# Mutating a nanobody against a TonB-dependent receptor plug domain

The target was a TonB-dependent receptor plug domain-containing protein from Flavobacteriaceae.

Target sequence: MSCKSQQDGVIIESAKQPNNEVSNLKVEIPLSDYLRQLSGVTVRGSGDDISIRVRSGGNSLVMSSEPLFLINGNQFNGSFNELTGIISTADIKSVQVYKDASDTSFYGVRGANGVISIKLK

Starting nanobody, numbered sequentially along the chain: QVQLVESGGGLVQPGGSLRLSCAASGSISRMNLIGWYRQAPGEQRESVASMNRRGITFYADSVKGRFTISRDNAKNTVALQMNSLKPEDTAVYYCHAFRIERGDSNDYWGQGTQVTVSS

Structure prediction before any mutation:
Amino acid sequence: MSCKSQQDGVIIESAKQPNNEVSNLKVEIPLSDYLRQLSGVTVRGSGDDISIRVRSGGNSLVMSSEPLFLINGNQFNGSFNELTGIISTADIKSVQVYKDASDTSFYGVRGANGVISIKLK
Amino acid sequence: QVQLVESGGGLVQPGGSLRLSCAASGSISRMNLIGWYRQAPGEQRESVASMNRRGITFYADSVKGRFTISRDNAKNTVALQMNSLKPEDTAVYYCHAFRIERGDSNDYWGQGTQVTVSS
Repeated sequence: MSCKSQQDGVIIESAKQPNNEVSNLKVEIPLSDYLRQLSGVTVRGSGDDISIRVRSGGNSLVMSSEPLFLINGNQFNGSFNELTGIISTADIKSVQVYKDASDTSFYGVRGANGVISIKLK
Repeated sequence: QVQLVESGGGLVQPGGSLRLSCAASGSISRMNLIGWYRQAPGEQRESVASMNRRGITFYADSVKGRFTISRDNAKNTVALQMNSLKPEDTAVYYCHAFRIERGDSNDYWGQGTQVTVSS
């Protein structure tokens, strides 16, 4: 029995990280749709009532609170809905999620629900 | 640099009202987001109410229907009307502004004003 389908691209990059980053975002696609593509990110709701959750690397349950959002490395203290009211998908260079304690511990308790880092063009 | 100064905090009975005001030394009309955060002892600072440049408001679920944020760009002030206050609203309330500049972003915080809801 052959496993060659798992060797293509996957083996080369068996050390490759989970898909935790997206870039080249298009203005016609909502940020929430891009976030839905990130590993461990759950998007619920629609319109003006969207909530984002991140599964902790050491926790199998979806977290009860929204993650910490960063804009250009600066902590954004608001909700996802506040965030989308001040930035456009067209202005985003990349979005990256951090789920593991090794990546989020720098932010202390504020990083306990995961961290979503947004870099602007 | 923008300086933010809060006023209007104090001691009030449950069910009472307070109006917080925040005066800014710079133009608040250029802030992407301006509003109020609070921090109770032992807790993280949390957003209470905010308003973006287009006047769209956001409220924490725990305060919806009880708190109203307003802004006066000409006077460079933002206010928080707090009605039907509860003991769990007890916290230091901070005026906050957030500005995105080319390649950077900045938070501006006031010194805070204490709100205590106690019988």

Nothing was measured in an assay; every structure and every effect on binding was computed.

## 1. Positions 104 and 105

The variant D104→Q, S105→K in CDR3 gave a large loss in predicted affinity, with no reliable placement on the target. Binder D104 had only grazed target N72, but S105 had hydrogen-bonded to target N74 and the backbone of I71. A long lysine probably fitted poorly where serine had sat so close, though the glutamine may have contributed.

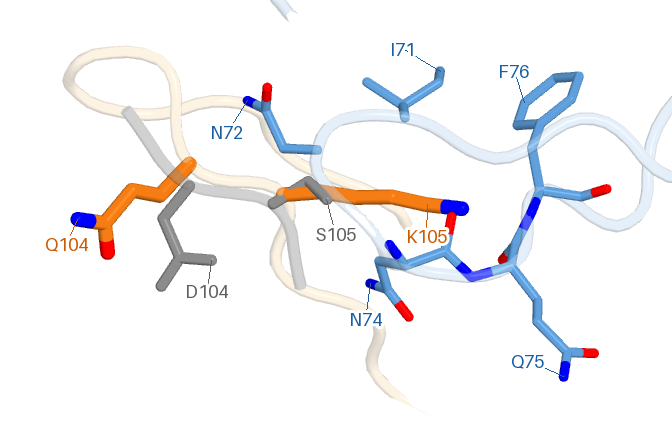
D104→Q and S105→K overlaid near target I71, N72 and N74, with old side chains gray, new ones orange and target residues blue. The close-ups each come from a single predicted structure, whose polar contacts are dashed; a bond that most other predictions lack is treated as absent in the text.

## 2. Positions 33 and 50

The model said that L33→R in CDR1 with S50→Y in CDR2 greatly weakened the interface, again leaving no trustworthy pose. Binder L33 had rested on target F76 and I86, and S50 had hydrogen-bonded to target E82. A charge against that hydrophobic patch, or a bulky ring replacing serine, could explain the loss.

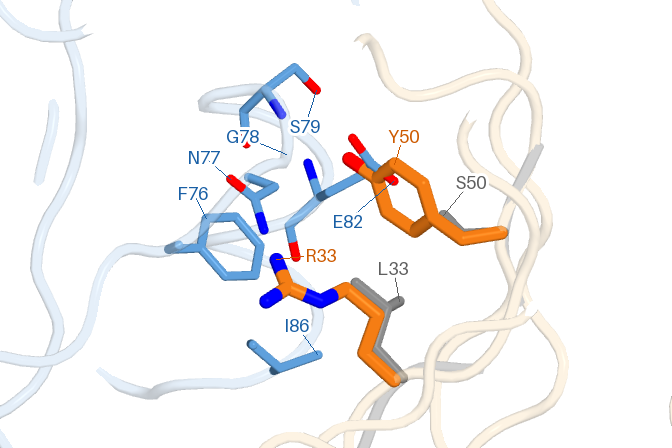
L33→R and S50→Y overlaid near target F76, E82 and I86.

## 3. Positions 103 and 105

Against the starting sequence, G103→D with S105→A was predicted to make a better binder, and this became the working design. Alanine gave up serine's side-chain hydrogen bonds but packed against target I71 and N74, keeping the backbone bond to N74. Binder D103 merely brushed target N72, as glycine had. The serine hydroxyl seemed dispensable, but neither mutation could be credited alone.

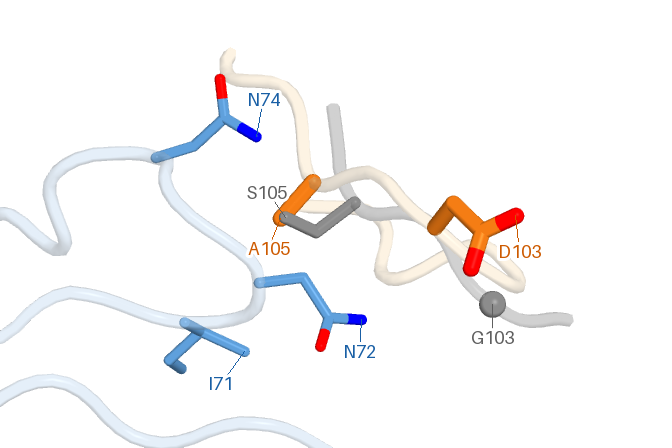
G103→D and S105→A beside target I71, N72 and N74.

## 4. Positions 33 and 50

The variant L33→Y, S50→G brought a large drop in predicted affinity and could not be placed with confidence. Binder L33 had been lying against target F76, E82 and I86, where tyrosine may have been too large. Glycine, meanwhile, had no side chain to replace the bond from S50 to target E82.

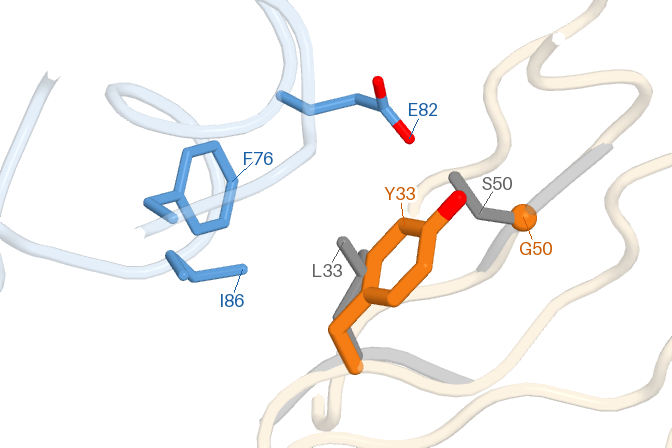
L33→Y and S50→G overlaid near target F76, E82 and I86.

## 5. Positions 101 and 104

According to the model, E101→L with D104→S strengthened the interface, and both were carried forward. Binder residue 101 held target N72 through its backbone, so leucine kept that bond. D104 had by then been bonding to target N74, whereas serine only skimmed N72. Binder D107 picked up a bond to N74 as A105 lost its own. Removing two negative charges from CDR3 may have helped, but the contacts offered no clear explanation.

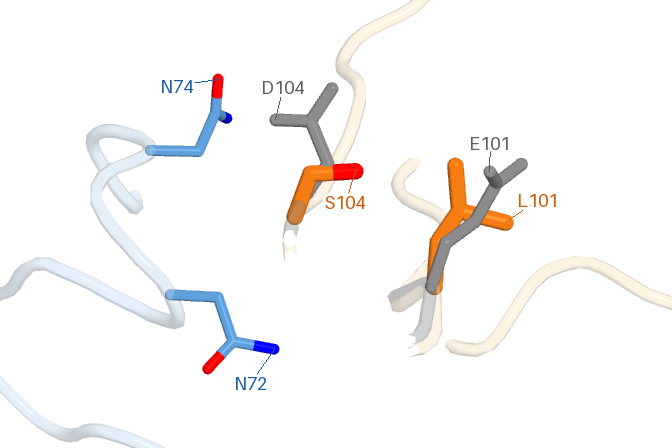
E101→L and D104→S beside target N72 and N74.

## 6. Positions 56, 58 and 107

Compared with the working design, I56→D, F58→Y and D107→N were predicted to improve binding, and all three were kept. In CDR2, D56 made no lasting contact, like the isoleucine before it, and Y58 lay on target helix residues N81 and E82, as phenylalanine had. In CDR3, residue 107 traded its bond to target N74 for one to the backbone of Q75, plausibly because an amide can donate a hydrogen bond where a carboxylate cannot.

Binder R54 also regained a bond to the backbone of target G85, while A105 eased away from N74. The gain could not be assigned to one mutation.

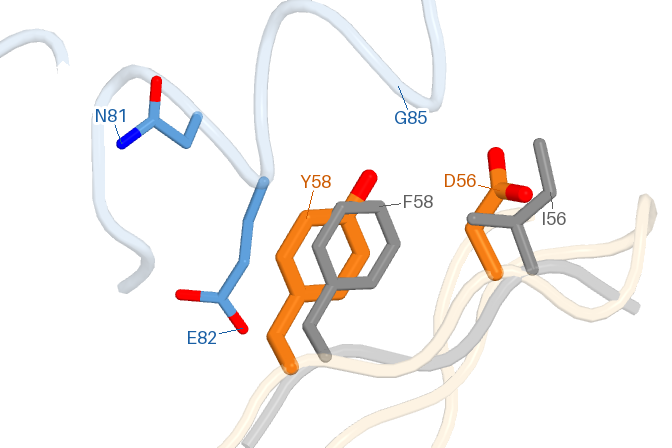
F58→Y and I56→D near target N81, E82 and G85.

## 7. Positions 98 and 103

The variant F98→L, D103→G showed a large predicted affinity loss. In CDR3, the F98 ring had spanned target I71, F76 and I86, but leucine reached only F76. The pose shifted, binder I100 left target L120, and L101 lost its backbone bond to target N72. Glycine had occupied 103 in the starting design and again just grazed N72, so the missing ring was the likelier cause.

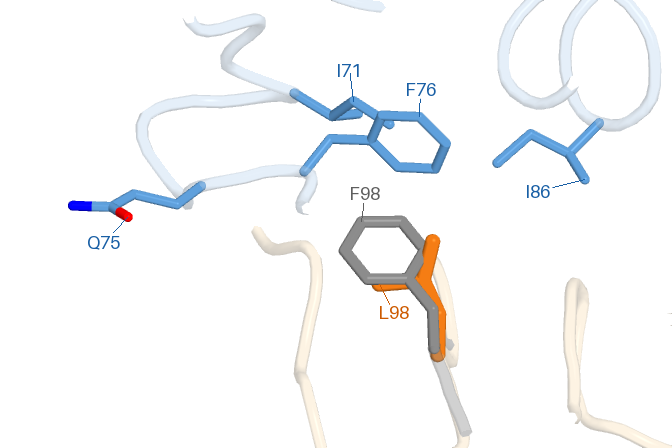
F98→L beside target I71, F76 and I86.

## 8. Positions 105 and 107

In the model, A105→E with N107→Y weakened the interface. Alanine had lightly touched target I71 and N74, while glutamate found no stable partner. Y107 exchanged the bond to target Q75 for packing and a hydrogen bond to the backbone at N77, and binder N106 engaged target N74. These additions apparently did not make up for binder I100 leaving target I71 and L101 losing its bond to N72.

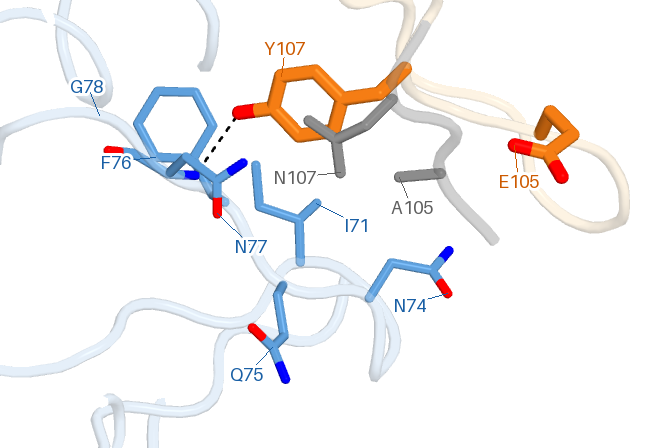
A105→E and N107→Y along target I71 and N74 to G78.

## 9. Positions 33, 100 and 103

Against the working design, L33→A, I100→F and D103→E were predicted to leave a much poorer binder. Alanine retained only a glancing contact with target I86, giving up F76 and E82. F100 added target I86 and I87 to isoleucine's partners, I71 and L120, while E103 brushed target N72 and K93.

Binder A105 settled on target I71 and N107 bonded to N74, but the L101 bond to target N72 disappeared. A gap at 33 was a plausible cause, as was the larger ring at 100 displacing CDR3.

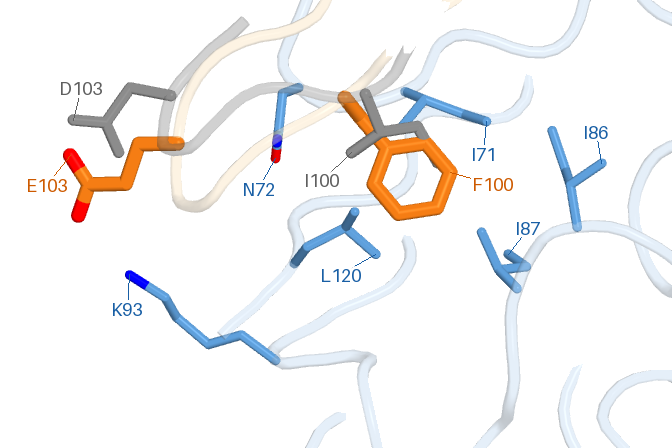
I100→F and D103→E near target I71, N72, I86, I87, K93 and L120.

## 10. Positions 58 and 105

The variant Y58→S, A105→H produced a steep fall in predicted affinity. Serine still met target E82 but no longer reached N81, and histidine made no persistent contact. Binder I100 lost target L120, and L101 lost its bond to N72. As with lysine and glutamate, a large residue at 105 may have unsettled CDR3, though the shorter side chain at 58 could also have mattered.

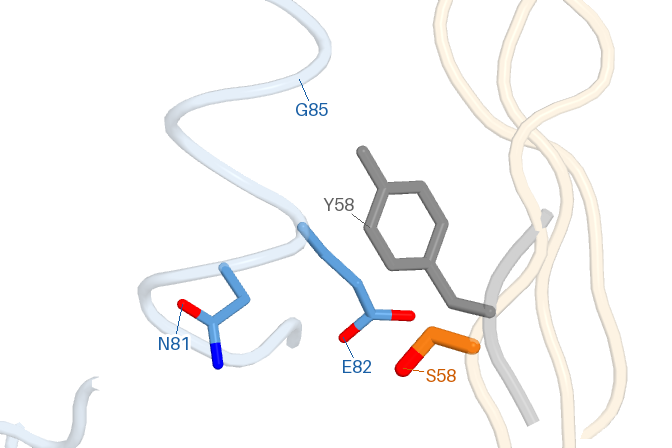
Y58→S beside target N81, E82 and G85.

## 11. Positions 50 and 103

The model said that S50→N with D103→E left the interface about as strong, so the working design stood. Asparagine preserved the hydrogen bond to target E82, suggesting that another compact donor could serve at 50. E103 stayed at the fringe by target N72, and binder N107 gained a bond to target N77 without evident benefit.

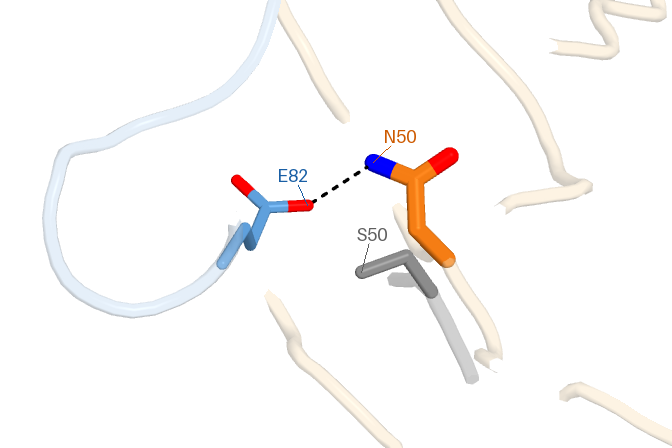
S50→N beside target E82.

## 12. Positions 100, 101 and 104

Relative to the working design, I100→V, L101→N and S104→H were predicted to give a poorer binder. Valine, one carbon shorter, kept target I71 but fell short of L120, and N101 lacked the backbone bond to target N72. H104 skimmed target N72 and N74 just as serine had, which pointed toward the first two mutations.

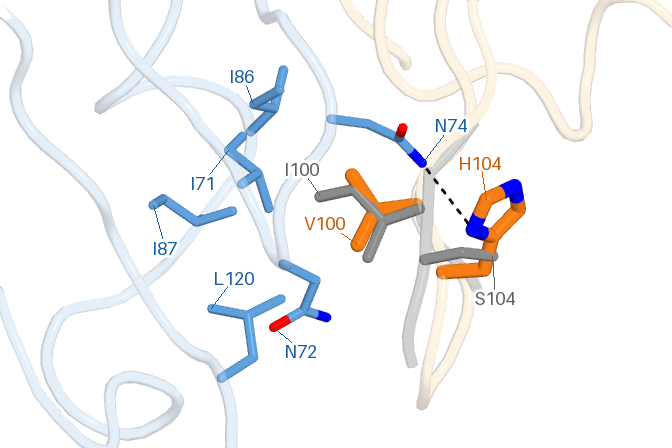
I100→V and S104→H near target I71, N72, N74 and L120.

## 13. Positions 101 and 104

The variant L101→M, S104→H came out about level in predicted affinity and was not adopted. Methionine preserved the backbone bond to target N72, which H104 only grazed. Histidine was thus tolerated here, supporting the inference that the previous loss arose at 100, 101 or both.

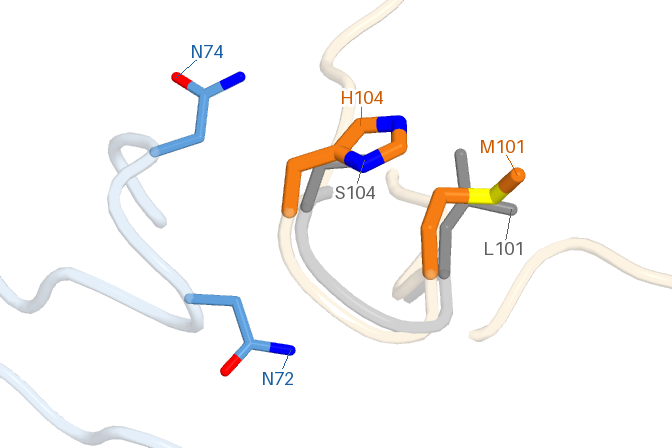
L101→M and S104→H beside target N72 and N74.

## 14. Positions 58 and 105

By the model's account, Y58→F with A105→S left the strength of the interface essentially intact, and the working design was retained. Both mutations restored starting residues. Phenylalanine covered target N81 and E82 as tyrosine had, and serine recovered bonds to target N74 and the I71 backbone. Unless opposing effects cancelled, neither hydroxyl mattered much, and the earlier gains may have owed more to the accompanying mutations.

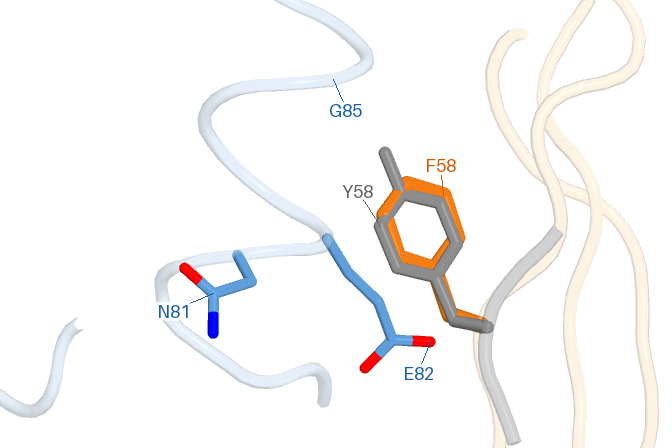
Y58→F beside target N81, E82 and G85.

## 15. Positions 58 and 102

Against the working design, Y58→K with R102→K was predicted to leave binding about unchanged, and neither was kept. K58 lost target N81 but lay against E82, where its long chain and opposite charge may have compensated for the ring. Binder K102 grazed target K121, whereas arginine had had no regular partner. An aromatic at 58 therefore seemed optional.

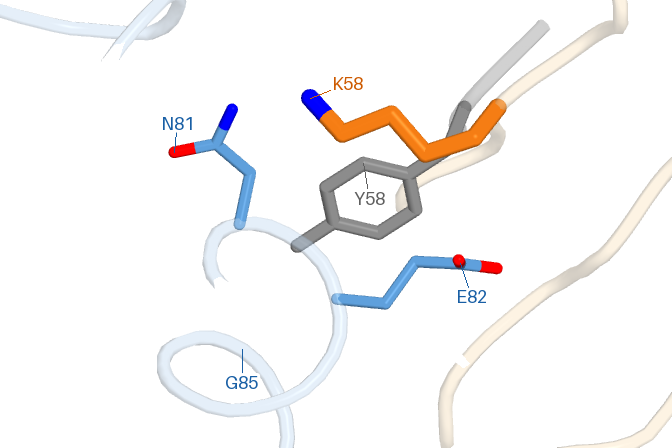
Y58→K beside target N81, E82 and G85.

## 16. Positions 32, 50 and 103

The variant N32→M, S50→V, D103→L gave a large loss in predicted affinity and a different pose. In CDR1, N32 had rested on target I86, but methionine lay against target I29, D33, Y34 and Q37. Binder residue 50 moved from target E82 to E28, and residue 103 from target N72 to N19. Replacing three polar side chains with hydrophobic ones, including the donor to E82, may have removed the preference for the original site.

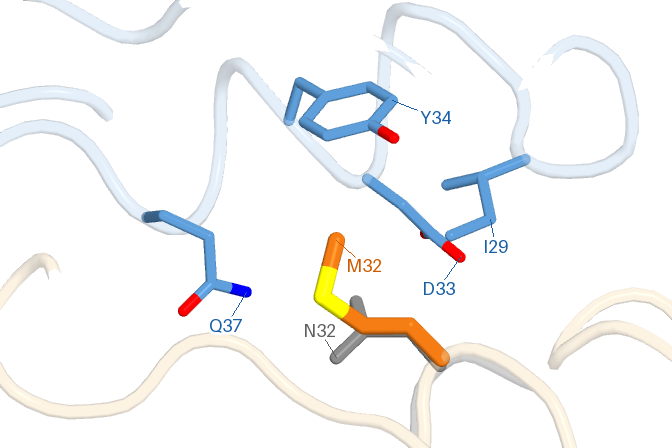
N32→M in an overlay with target I29, D33, Y34 and Q37.

## The final design and what the target favored

The best design was variant 6, carrying I56→D, F58→Y, E101→L, G103→D, D104→S, S105→A and D107→N. It was predicted to bind far better than the start, although its modelled interface was only moderately certain.

Final sequence: QVQLVESGGGLVQPGGSLRLSCAASGSISRMNLIGWYRQAPGEQRESVASMNRRGDTYYADSVKGRFTISRDNAKNTVALQMNSLKPEDTAVYYCHAFRILRDSANNYWGQGTQVTVSS

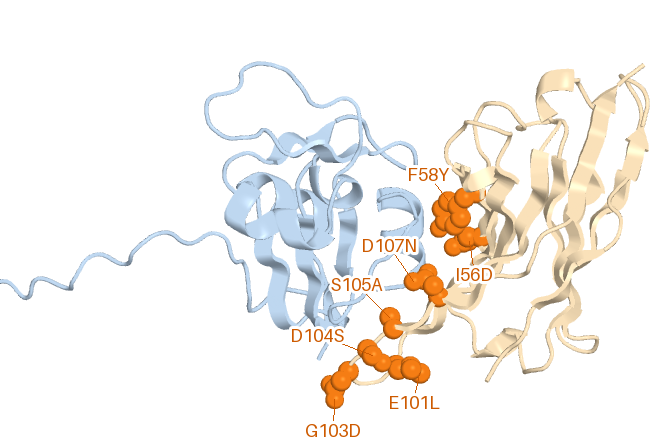
The final complex, with the target pale blue, the binder pale orange and side chains that differ from the start as orange spheres.

Because mutations always came in groups, preferences at single positions remained inferences. The predictions favored a closely fitted hydrophobic core, with binder L33, F98 and I100 covering target I71, F76, I86 and L120. Every variant that altered those binder residues fared worse.

Around that core, they favored a compact hydrogen-bond donor at binder 50, serine or asparagine, facing target E82, and an aromatic or lysine at 58. Binder N52 and R54 bonded to the backbone of target G85, and framework Y37 held target N77, though none was varied. In CDR3, the better designs had alanine or serine at 105, asparagine at 107 reaching the target Q75 backbone, and a backbone bond from 101 to target N72. Positions 102 to 104 seemed more permissive.

The predictions argued against resizing or charging the core, putting bulk at 105, or losing the bond to target E82. Extra contacts elsewhere did not rescue any variant in which CDR3 let go of target N72.